# Side-chain recognition between a minibinder and a HIT family protein

Target, a HIT family protein: MACCDIFEVFDEKNNLIKEYEHWKLLVRNRNTTLGNCVAITKRHMENFSDITSEEMKEFAHVVKDVERALKQSFSYDKINYLMLMMKDKHAHFHVIPRYAAPRKFAGTQWTDDEWPKSSHLVKAEVPQEVLRQIKKEIIKNL

Starting minibinder: HNFEIDIAIQLPDGYYAFLVTDYDRGEELLFIAKVEVEEDEDDDEDELINKLLKKIEKIVDKYLDENPN

Computed backbone of the complex, before any changes:
Amino acid sequence: MACCDIFEVFDEKNNLIKEYEHWKLLVRNRNTTLGNCVAITKRHMENFSDITSEEMKEFAHVVKDVERALKQSFSYDKINYLMLMMKDKHAHFHVIPRYAAPRKFAGTQWTDDEWPKSSHLVKAEVPQEVLRQIKKEIIKNL
Amino acid sequence: HNFEIDIAIQLPDGYYAFLVTDYDRGEELLFIAKVEVEEDEDDDEDELINKLLKKIEKIVDKYLDENPN
């Protein structure tokens, strides 16, 4: 049976924002909205119920950090959390900032086309230089 | 209907818990529902998530239609 390769899927080498004791926070390589992140458990587990109380206690800190950083960086209007392991079975949360109006960042205009309804995840990867700038801005405001 | 899916969490056996903000009524709603997502051969993770979210929207729309304020 093949091992889960979630850190390779999300390109941890280039996209890591912060490593915690139990979680890694990455900028998402397919950025549906400006600043889309993923919070991934360091321990391989596949179900929400497998997460320990220590892991969830730390997740509260991850949430506070990411909400502060994204608000200061990009002034999101809302934020969504999706824990959906459809094919990537390793437990993770998508952290999706939402925008009522367009934002311009890194030479790109970012529009949340589905606002206020559920986001639509896009297949196109963000260019590495743009991802680097997004990551740098988030880290600056941690 | 004017609502947002704030949180969605996958549960065992095809169930999902989702928290919805209903902007028309100023209420927050919690749903737990079984949702069937039809996978096409070429679907990746994000396409499956998108299918799921659209089905969740339909569940919420139906609830709101059936429970007018």
């Amino acid at each position: 049976m093949a091992c889960c390769d979630i850190f390779e899927v999300f390109d941890e080498k280039n996209n890591l924002i912060k490593e915690y004791e139990h979680w890694k926070l990455l900028v998402r390589n397919r950025n549906t909205t400006l600043g889309n992140c993923v919070a991934i458990t360091k321990r391989h587990m596949e179900n929400f119920s497998d997460i320990t109380s220590e892991e969830m206690k730390e997740f509260a800190h991850v949430v506070k950090d990411v909400e502060r950083a994204l608000k200061q960086s990009f002034s999101y209007d809302k934020i969504n959390y999706l824990m959906l392991m459809m094919k990537d079975k390793h437990a993770h949360f998508h952290v999706i900032p939402r925008y009522a109006a367009p934002r311009k960042f890194a030479g790109t205009q970012w529009t949340d086309d589905e606002w206020p309804k559920s986001s639509h995840l896009v297949k196109a990867e963000v260019p590495q230089e743009v991802l680097r700038q997004i990551k740098k801005e988030i880290i600056k405001n941690l | 209907h004017n609502f947002e899916i704030d949180i969605a969490i996958q549960l065992p056996d095809g169930y999902y818990a989702f928290l919805v903000t209903d902007y028309d009524r100023g209420e927050e709603l919690l749903f737990i529902a079984k949702v069937e997502v039809e996978e096409d051969e070429d679907d990746d993770e994000d396409e499956l998530i998108n299918k799921l979210l659209k089905k969740i929207e339909k569940i919420v729309d139906k609830y709101l239609d059936e429970n007018p304020n």

All structures and outcomes described here are a structural model's predictions, plausible but untested by experiment.

## Glutamate 45 to serine, isoleucine 56 to methionine

Both mutations lay in the binder's helix. Glu45 hydrogen-bonded to the target backbone from Met86 to Asp88, close to Asp88's like charge, while Ile56 had no steady contact.

Predicted affinity increased, and this candidate became the baseline. Ser45 hydrogen-bonded to Asp88 and the Lys87 backbone, probably relieving repulsion. Met56 made no steady contact, although an indirect contribution remained possible.

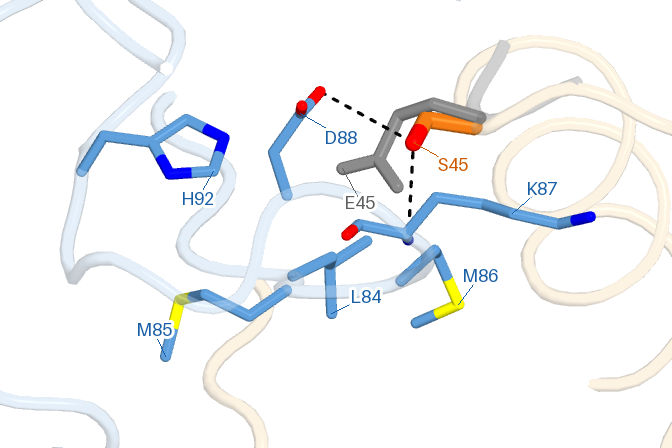
Glutamate 45 to serine beside target Met86, Lys87 and Asp88, with the old side chain gray, the new one orange and target residues blue. Each close-up shows one of several predicted models, with close polar atoms joined by dashes; only those that persist from model to model count as bonds in the text.

## Isoleucine 9 to tyrosine, glutamine 10 to methionine, serine 45 to tyrosine

On the binder's first strand, Ile9 packed against target Phe48 and Met83, and Gln10 hydrogen-bonded to the backbone of Met83 and Met85. Ser45 bonded to Lys87 and Asp88.

Predicted affinity decreased sharply. The model could not place this candidate reliably, so no contacts were available to explain the loss.

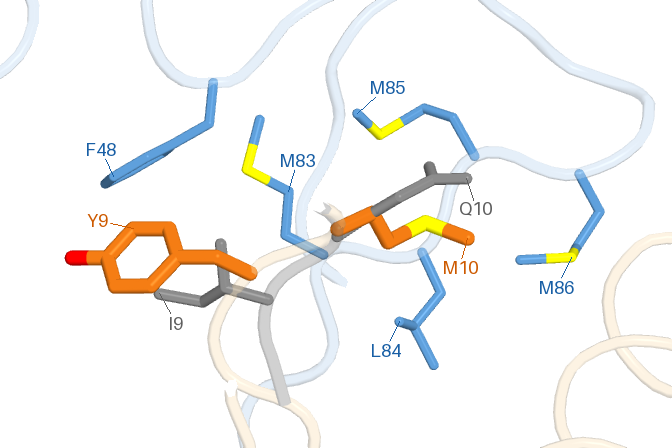
Isoleucine 9 to tyrosine and glutamine 10 to methionine, overlaid on the earlier pose near target Phe48, Met83 and Met85.

## Alanine 8 to glycine, leucine 48 to phenylalanine

Binder Ala8 paired its backbone with target Tyr81 and Met83 and touched Leu84. Leu48, in the helix, rested on Met86 and Lys87.

A large decrease in predicted affinity followed. Gly8 kept the pairing but lost Leu84, and Phe48 of the binder retained only Met86. Glycine's flexibility may also have loosened the strand.

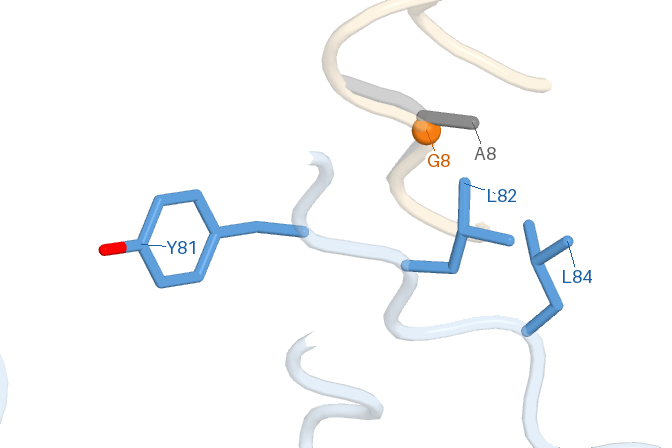
Alanine 8 to glycine beside target Tyr81, Leu82 and Leu84.

## Aspartate 6 to alanine, glutamate 47 to tyrosine, isoleucine 49 to valine

Binder Asp6 paired its backbone with target Tyr81. In the helix, Glu47 formed a salt bridge with Lys123, and Ile49 packed against Leu84 and Leu121.

Predicted affinity decreased greatly. Ala6 kept the pairing and Val49 still met both leucines, adding Met86, but Tyr47 had no steady partner. The lost salt bridge was one plausible cause.

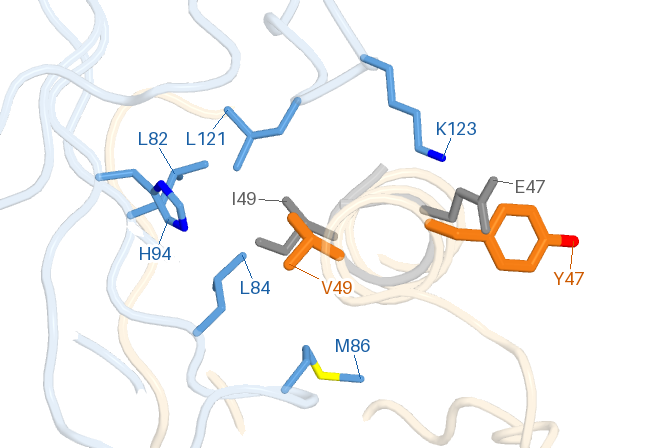
Isoleucine 49 to valine and glutamate 47 to tyrosine near target Leu84, Leu121 and Lys123.

## Isoleucine 9 to leucine, serine 45 to arginine, aspartate 61 to glutamine

Binder Ile9 touched target Phe48 and Met83, Ser45 bonded to Lys87 and Asp88, and Asp61, late in the helix, grazed Lys117.

This candidate decreased predicted affinity, even though Arg45 formed a salt bridge with Asp88. Leu9 exchanged Met83 for Phe93, and Gln61 made no steady contact. The charge pair may not have repaid the altered packing and position 45's lost bond to the Lys87 backbone.

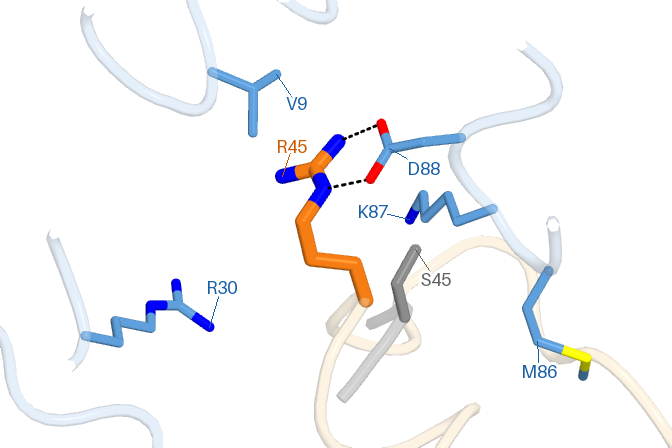
Serine 45 to arginine near target Val9, Lys87 and Asp88.

## Phenylalanine 3 to methionine, glutamate 4 to arginine, glutamate 57 to serine

Early in the binder's first strand, Phe3 brushed target Pro116 and Lys117, while Glu4 engaged Lys78, Asn80 and Arg98. Glu57, in the helix, hydrogen-bonded to Ser118.

Predicted affinity decreased. Arg4 lay along Trp115 to Ser118 but brought positive charge near Lys78, a likely penalty. Ser57 seemed too short to keep the hydrogen bonds, and Met3 made only glancing contact.

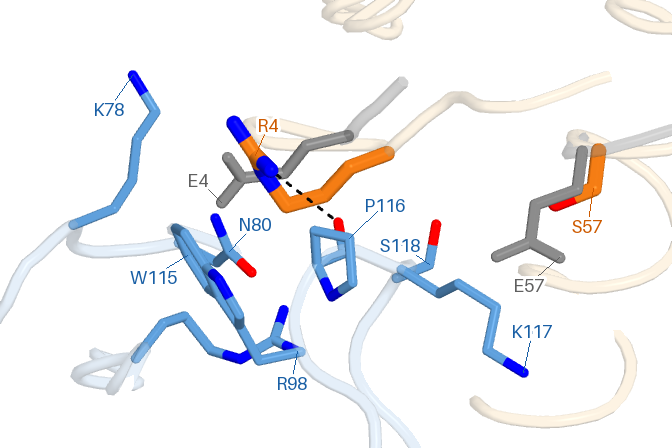
Glutamate 4 to arginine and glutamate 57 to serine near target Lys78, Trp115 and Ser118.

## Asparagine 2 to leucine, isoleucine 49 to lysine, glutamate 57 to asparagine

Asn2, in the binder's opening loop, skimmed target Pro116. Ile49 sat against Leu84 and Leu121, and Glu57 bonded to both backbone and side chain of Ser118.

The result was a steep decrease in predicted affinity. Leu2 packed against Pro116, while Asn57 lost the backbone bond. Lys49 hydrogen-bonded to His94, but placing a charge between leucines probably carried a desolvation cost.

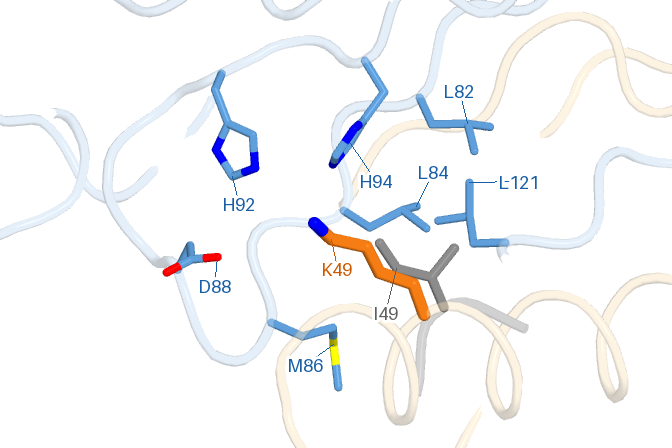
Isoleucine 49 to lysine among target Leu84, His94 and Leu121.

## Glutamate 4 to methionine, tyrosine 23 to phenylalanine, glutamate 28 to isoleucine

Binder Glu4 touched target Lys78, hydrogen-bonded to Asn80 and formed a salt bridge with Arg98. Tyr23, in a loop, rested on Pro116, and Glu28, on the third strand, had no steady contact.

Predicted affinity increased, making this candidate the baseline. Met4 packed against Lys78, Arg98, Trp115 and Pro116, while Phe23 kept Pro116 and Ile28 gained no partner. Lysine and arginine have nonpolar stems, so hydrophobic packing may have outweighed the polar bonds given up, though no mutation was tested alone.

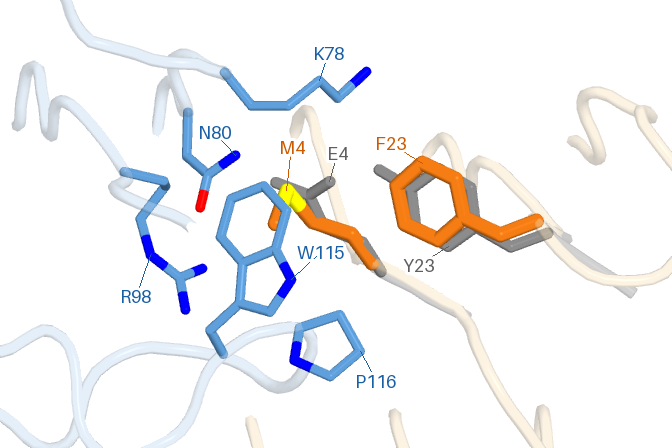
Glutamate 4 to methionine and tyrosine 23 to phenylalanine near target Lys78, Arg98, Trp115 and Pro116.

## Isoleucine 7 to valine, aspartate 61 to glutamate

Ile7, on the binder's first strand, only grazed target Tyr81, and Asp61 had no steady partner.

Predicted affinity was essentially unchanged, and the baseline stood. Val7 brushed Tyr81 and Glu61 brushed Lys117, suggesting that these conservative mutations lay at the margins of the interface.

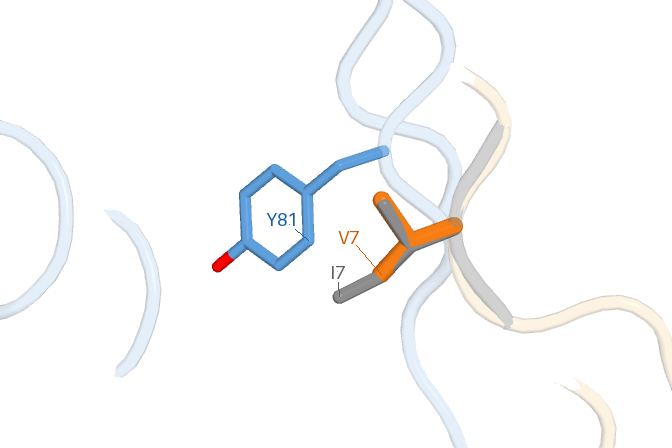
Isoleucine 7 to valine beside target Tyr81.

## Methionine 4 to glutamate, phenylalanine 23 to tyrosine, aspartate 43 to glutamate

Binder Met4 lay against target Lys78, Arg98, Trp115 and Pro116, with Phe23 also on Pro116. Asp43, in the loop before the helix, bonded through its backbone to Lys87.

These mutations decreased predicted affinity. Glu43 kept its bond, Glu4 formed salt bridges with Lys78 and Arg98, and Tyr23 hydrogen-bonded to Lys78. The polar gains apparently failed to replace the packing on Trp115 and Pro116.

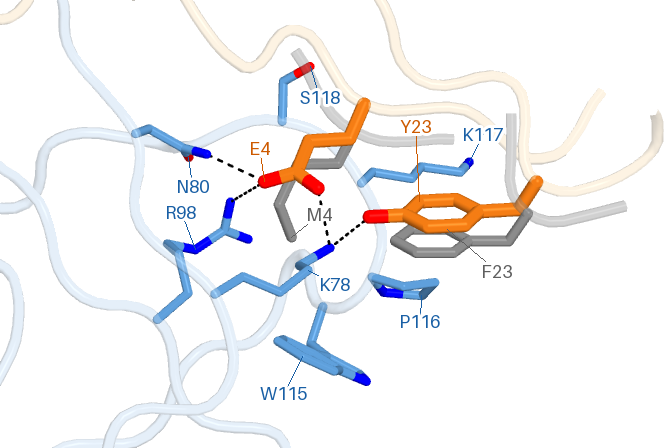
Methionine 4 to glutamate and phenylalanine 23 to tyrosine near target Lys78, Arg98 and Pro116.

## Isoleucine 9 to phenylalanine, glutamate 47 to glutamine, leucine 48 to methionine

Binder Ile9 touched target Phe48 and Met83, Glu47 paired with Lys123, and Leu48 covered Met86 and Lys87.

Predicted affinity decreased. Met48 preserved its contacts, but Phe9 lost Met83 and neutral Gln47 lost Lys123. Either loss could have contributed.

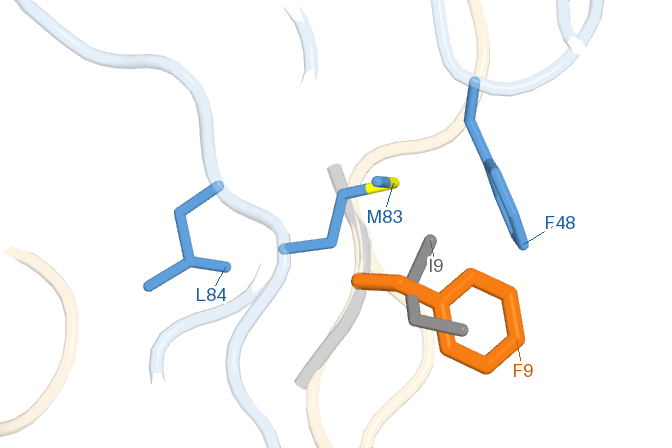
Isoleucine 9 to phenylalanine near target Phe48 and Met83.

## Methionine 4 to tryptophan, aspartate 43 to glutamine, glutamate 57 to glutamine

Binder Met4 packed against target Lys78, Arg98, Trp115 and Pro116. Asp43 bonded to Lys87, and Glu57 engaged Lys117 and Ser118.

The decrease in predicted affinity was large, although both glutamines kept these contacts. Trp4 traded Arg98 for Lys117, and binder Ala8 and Ile9 lost some packing. The bulky ring may have disturbed the strand, and removing negative charges near lysines may have added to the cost.

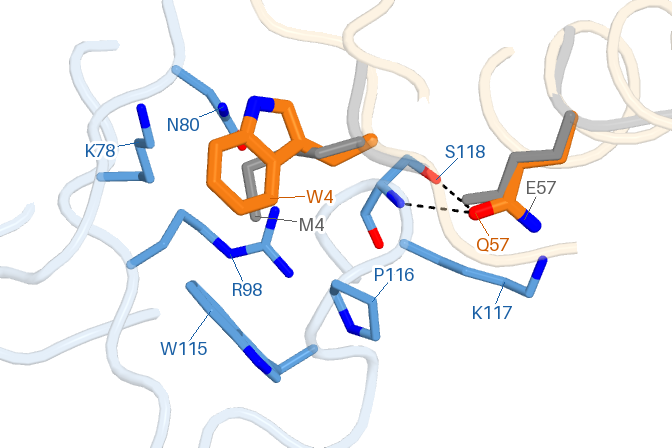
Methionine 4 to tryptophan and glutamate 57 to glutamine near target Arg98, Trp115, Lys117 and Ser118.

## Aspartate 46 to leucine, leucine 48 to tyrosine, isoleucine 49 to methionine

In the binder's helix, Asp46 formed salt bridges with target Arg28 and Arg30. Leu48 touched Met86 and Lys87, and Ile49 touched Leu84 and Leu121.

Predicted affinity decreased. Met49 reached further, to Leu82 and His94, while Tyr48 lost Lys87. Leu46 packed against Arg30, Leu121 and Val122, probably a poor exchange for the salt bridges.

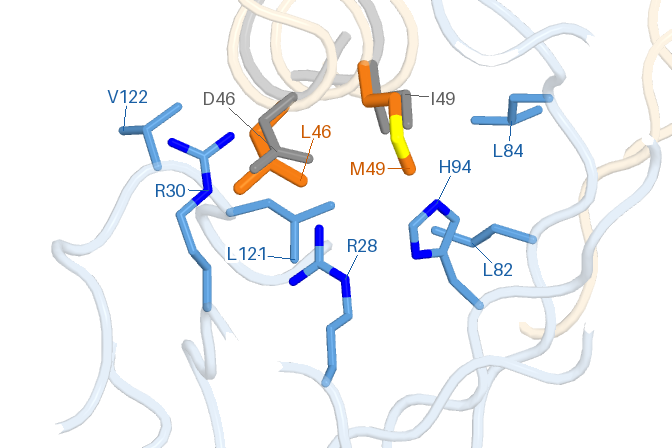
Isoleucine 49 to methionine and aspartate 46 to leucine near target Arg28, Arg30, Leu84 and Leu121.

## Isoleucine 9 to tyrosine, aspartate 46 to arginine, leucine 48 to tyrosine

Binder Ile9 met target Phe48 and Met83, Asp46 paired with Arg28 and Arg30, and Leu48 lay on Met86 and Lys87.

Here predicted affinity decreased markedly. Tyr48 held both contacts, but Tyr9 lost Met83. Arg46 faced Arg30, likely turning attraction into repulsion.

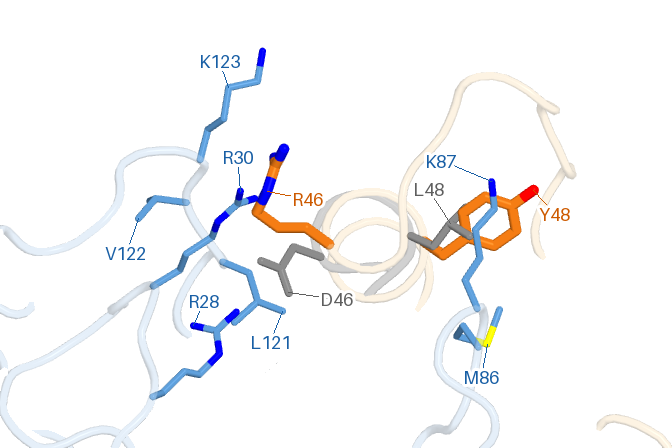
Aspartate 46 to arginine and leucine 48 to tyrosine near target Arg28, Arg30, Met86 and Lys87.

## Methionine 4 to glutamate, leucine 48 to methionine

Binder Met4 spanned target Lys78, Arg98, Trp115 and Pro116, while Leu48 touched Met86 and Lys87.

Predicted affinity decreased, with Met48 retaining both partners. Glu4 formed salt bridges with Lys78 and Arg98 but left Trp115 and Pro116, and binder Asp6 and Thr21 lost their bonds to Lys78. Position 4 was therefore the likelier cause.

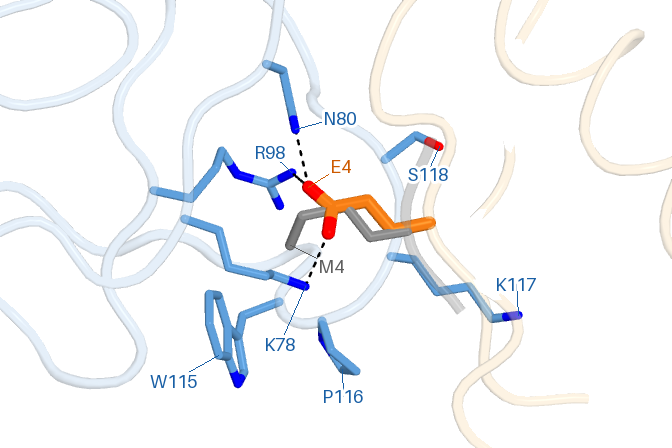
Methionine 4 to glutamate near target Lys78, Arg98, Trp115 and Pro116.

## Histidine 1 to glutamine, methionine 4 to serine, aspartate 46 to isoleucine

The binder's terminal His1 bonded through its backbone to target Lys117. Met4 occupied the patch around Trp115, and Asp46 paired with Arg28 and Arg30.

A decrease in predicted affinity resulted. Gln1 kept its bond, but Ser4 merely brushed Lys78 and Pro116. Ile46 packed along Leu121 to Lys123 without engaging the arginines, so both lost packing and lost charge pairing probably mattered.

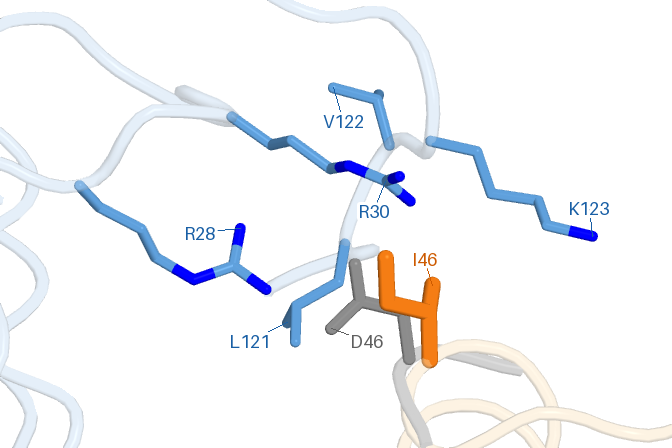
Aspartate 46 to isoleucine near target Arg28, Arg30 and Leu121.

## Phenylalanine 23 to aspartate, glutamate 57 to lysine

Binder Phe23 rested on target Pro116, while Glu57 touched Lys117 and hydrogen-bonded to Ser118.

Predicted affinity decreased substantially. Asp23 had no steady contact, and Lys57 only grazed Ser118. Repulsion from Lys117 may have compounded the lost packing and hydrogen bonds.

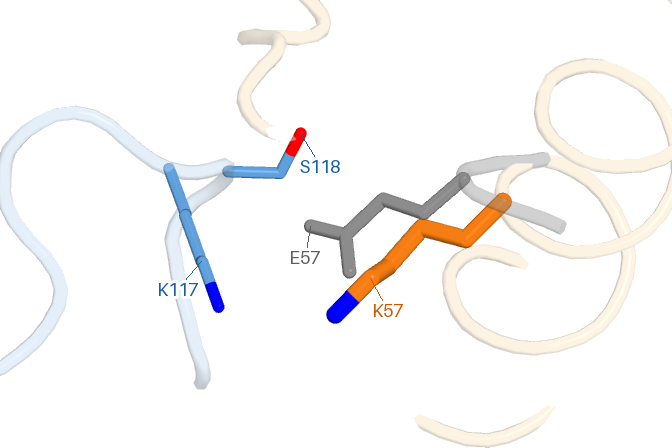
Glutamate 57 to lysine beside target Lys117 and Ser118.

## The final design and the target's preferences

The best design carried glutamate 4 to methionine, tyrosine 23 to phenylalanine, glutamate 28 to isoleucine, glutamate 45 to serine and isoleucine 56 to methionine. Its predicted affinity was greatly increased over the start, with a confidently modelled interface.

Final sequence: HNFMIDIAIQLPDGYYAFLVTDFDRGEILLFIAKVEVEEDEDDDSDELINKLLKKMEKIVDKYLDENPN

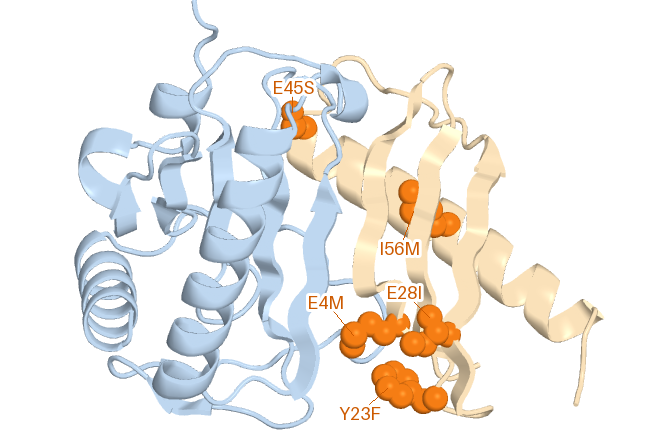
The final complex, with the target pale blue, the binder pale orange and side chains that differ from the start as orange spheres.

Because mutations came in groups, each preference was an inference. The predictions favored a binder strand pairing with target Tyr81 and Met83 through positions 6, 8 and 10, with Ala8 touching Leu84 and Ile9 fitting Phe48 and Met83. They favored nonpolar Met4 and Phe23 at the target's Trp115 and Pro116 patch, and aliphatic Leu48 and Ile49 against Met86, Leu84 and Leu121.

Among polar binder positions, they favored a small, neutral serine at 45 beside target Asp88, and acids at 46 for Arg28 and Arg30, at 47 for Lys123 and at 57 for Lys117 and Ser118. They disfavored candidates with glycine at 8, aromatic rings at 4, 9 or 48, or positive charge at 4, 45, 46, 49 or 57.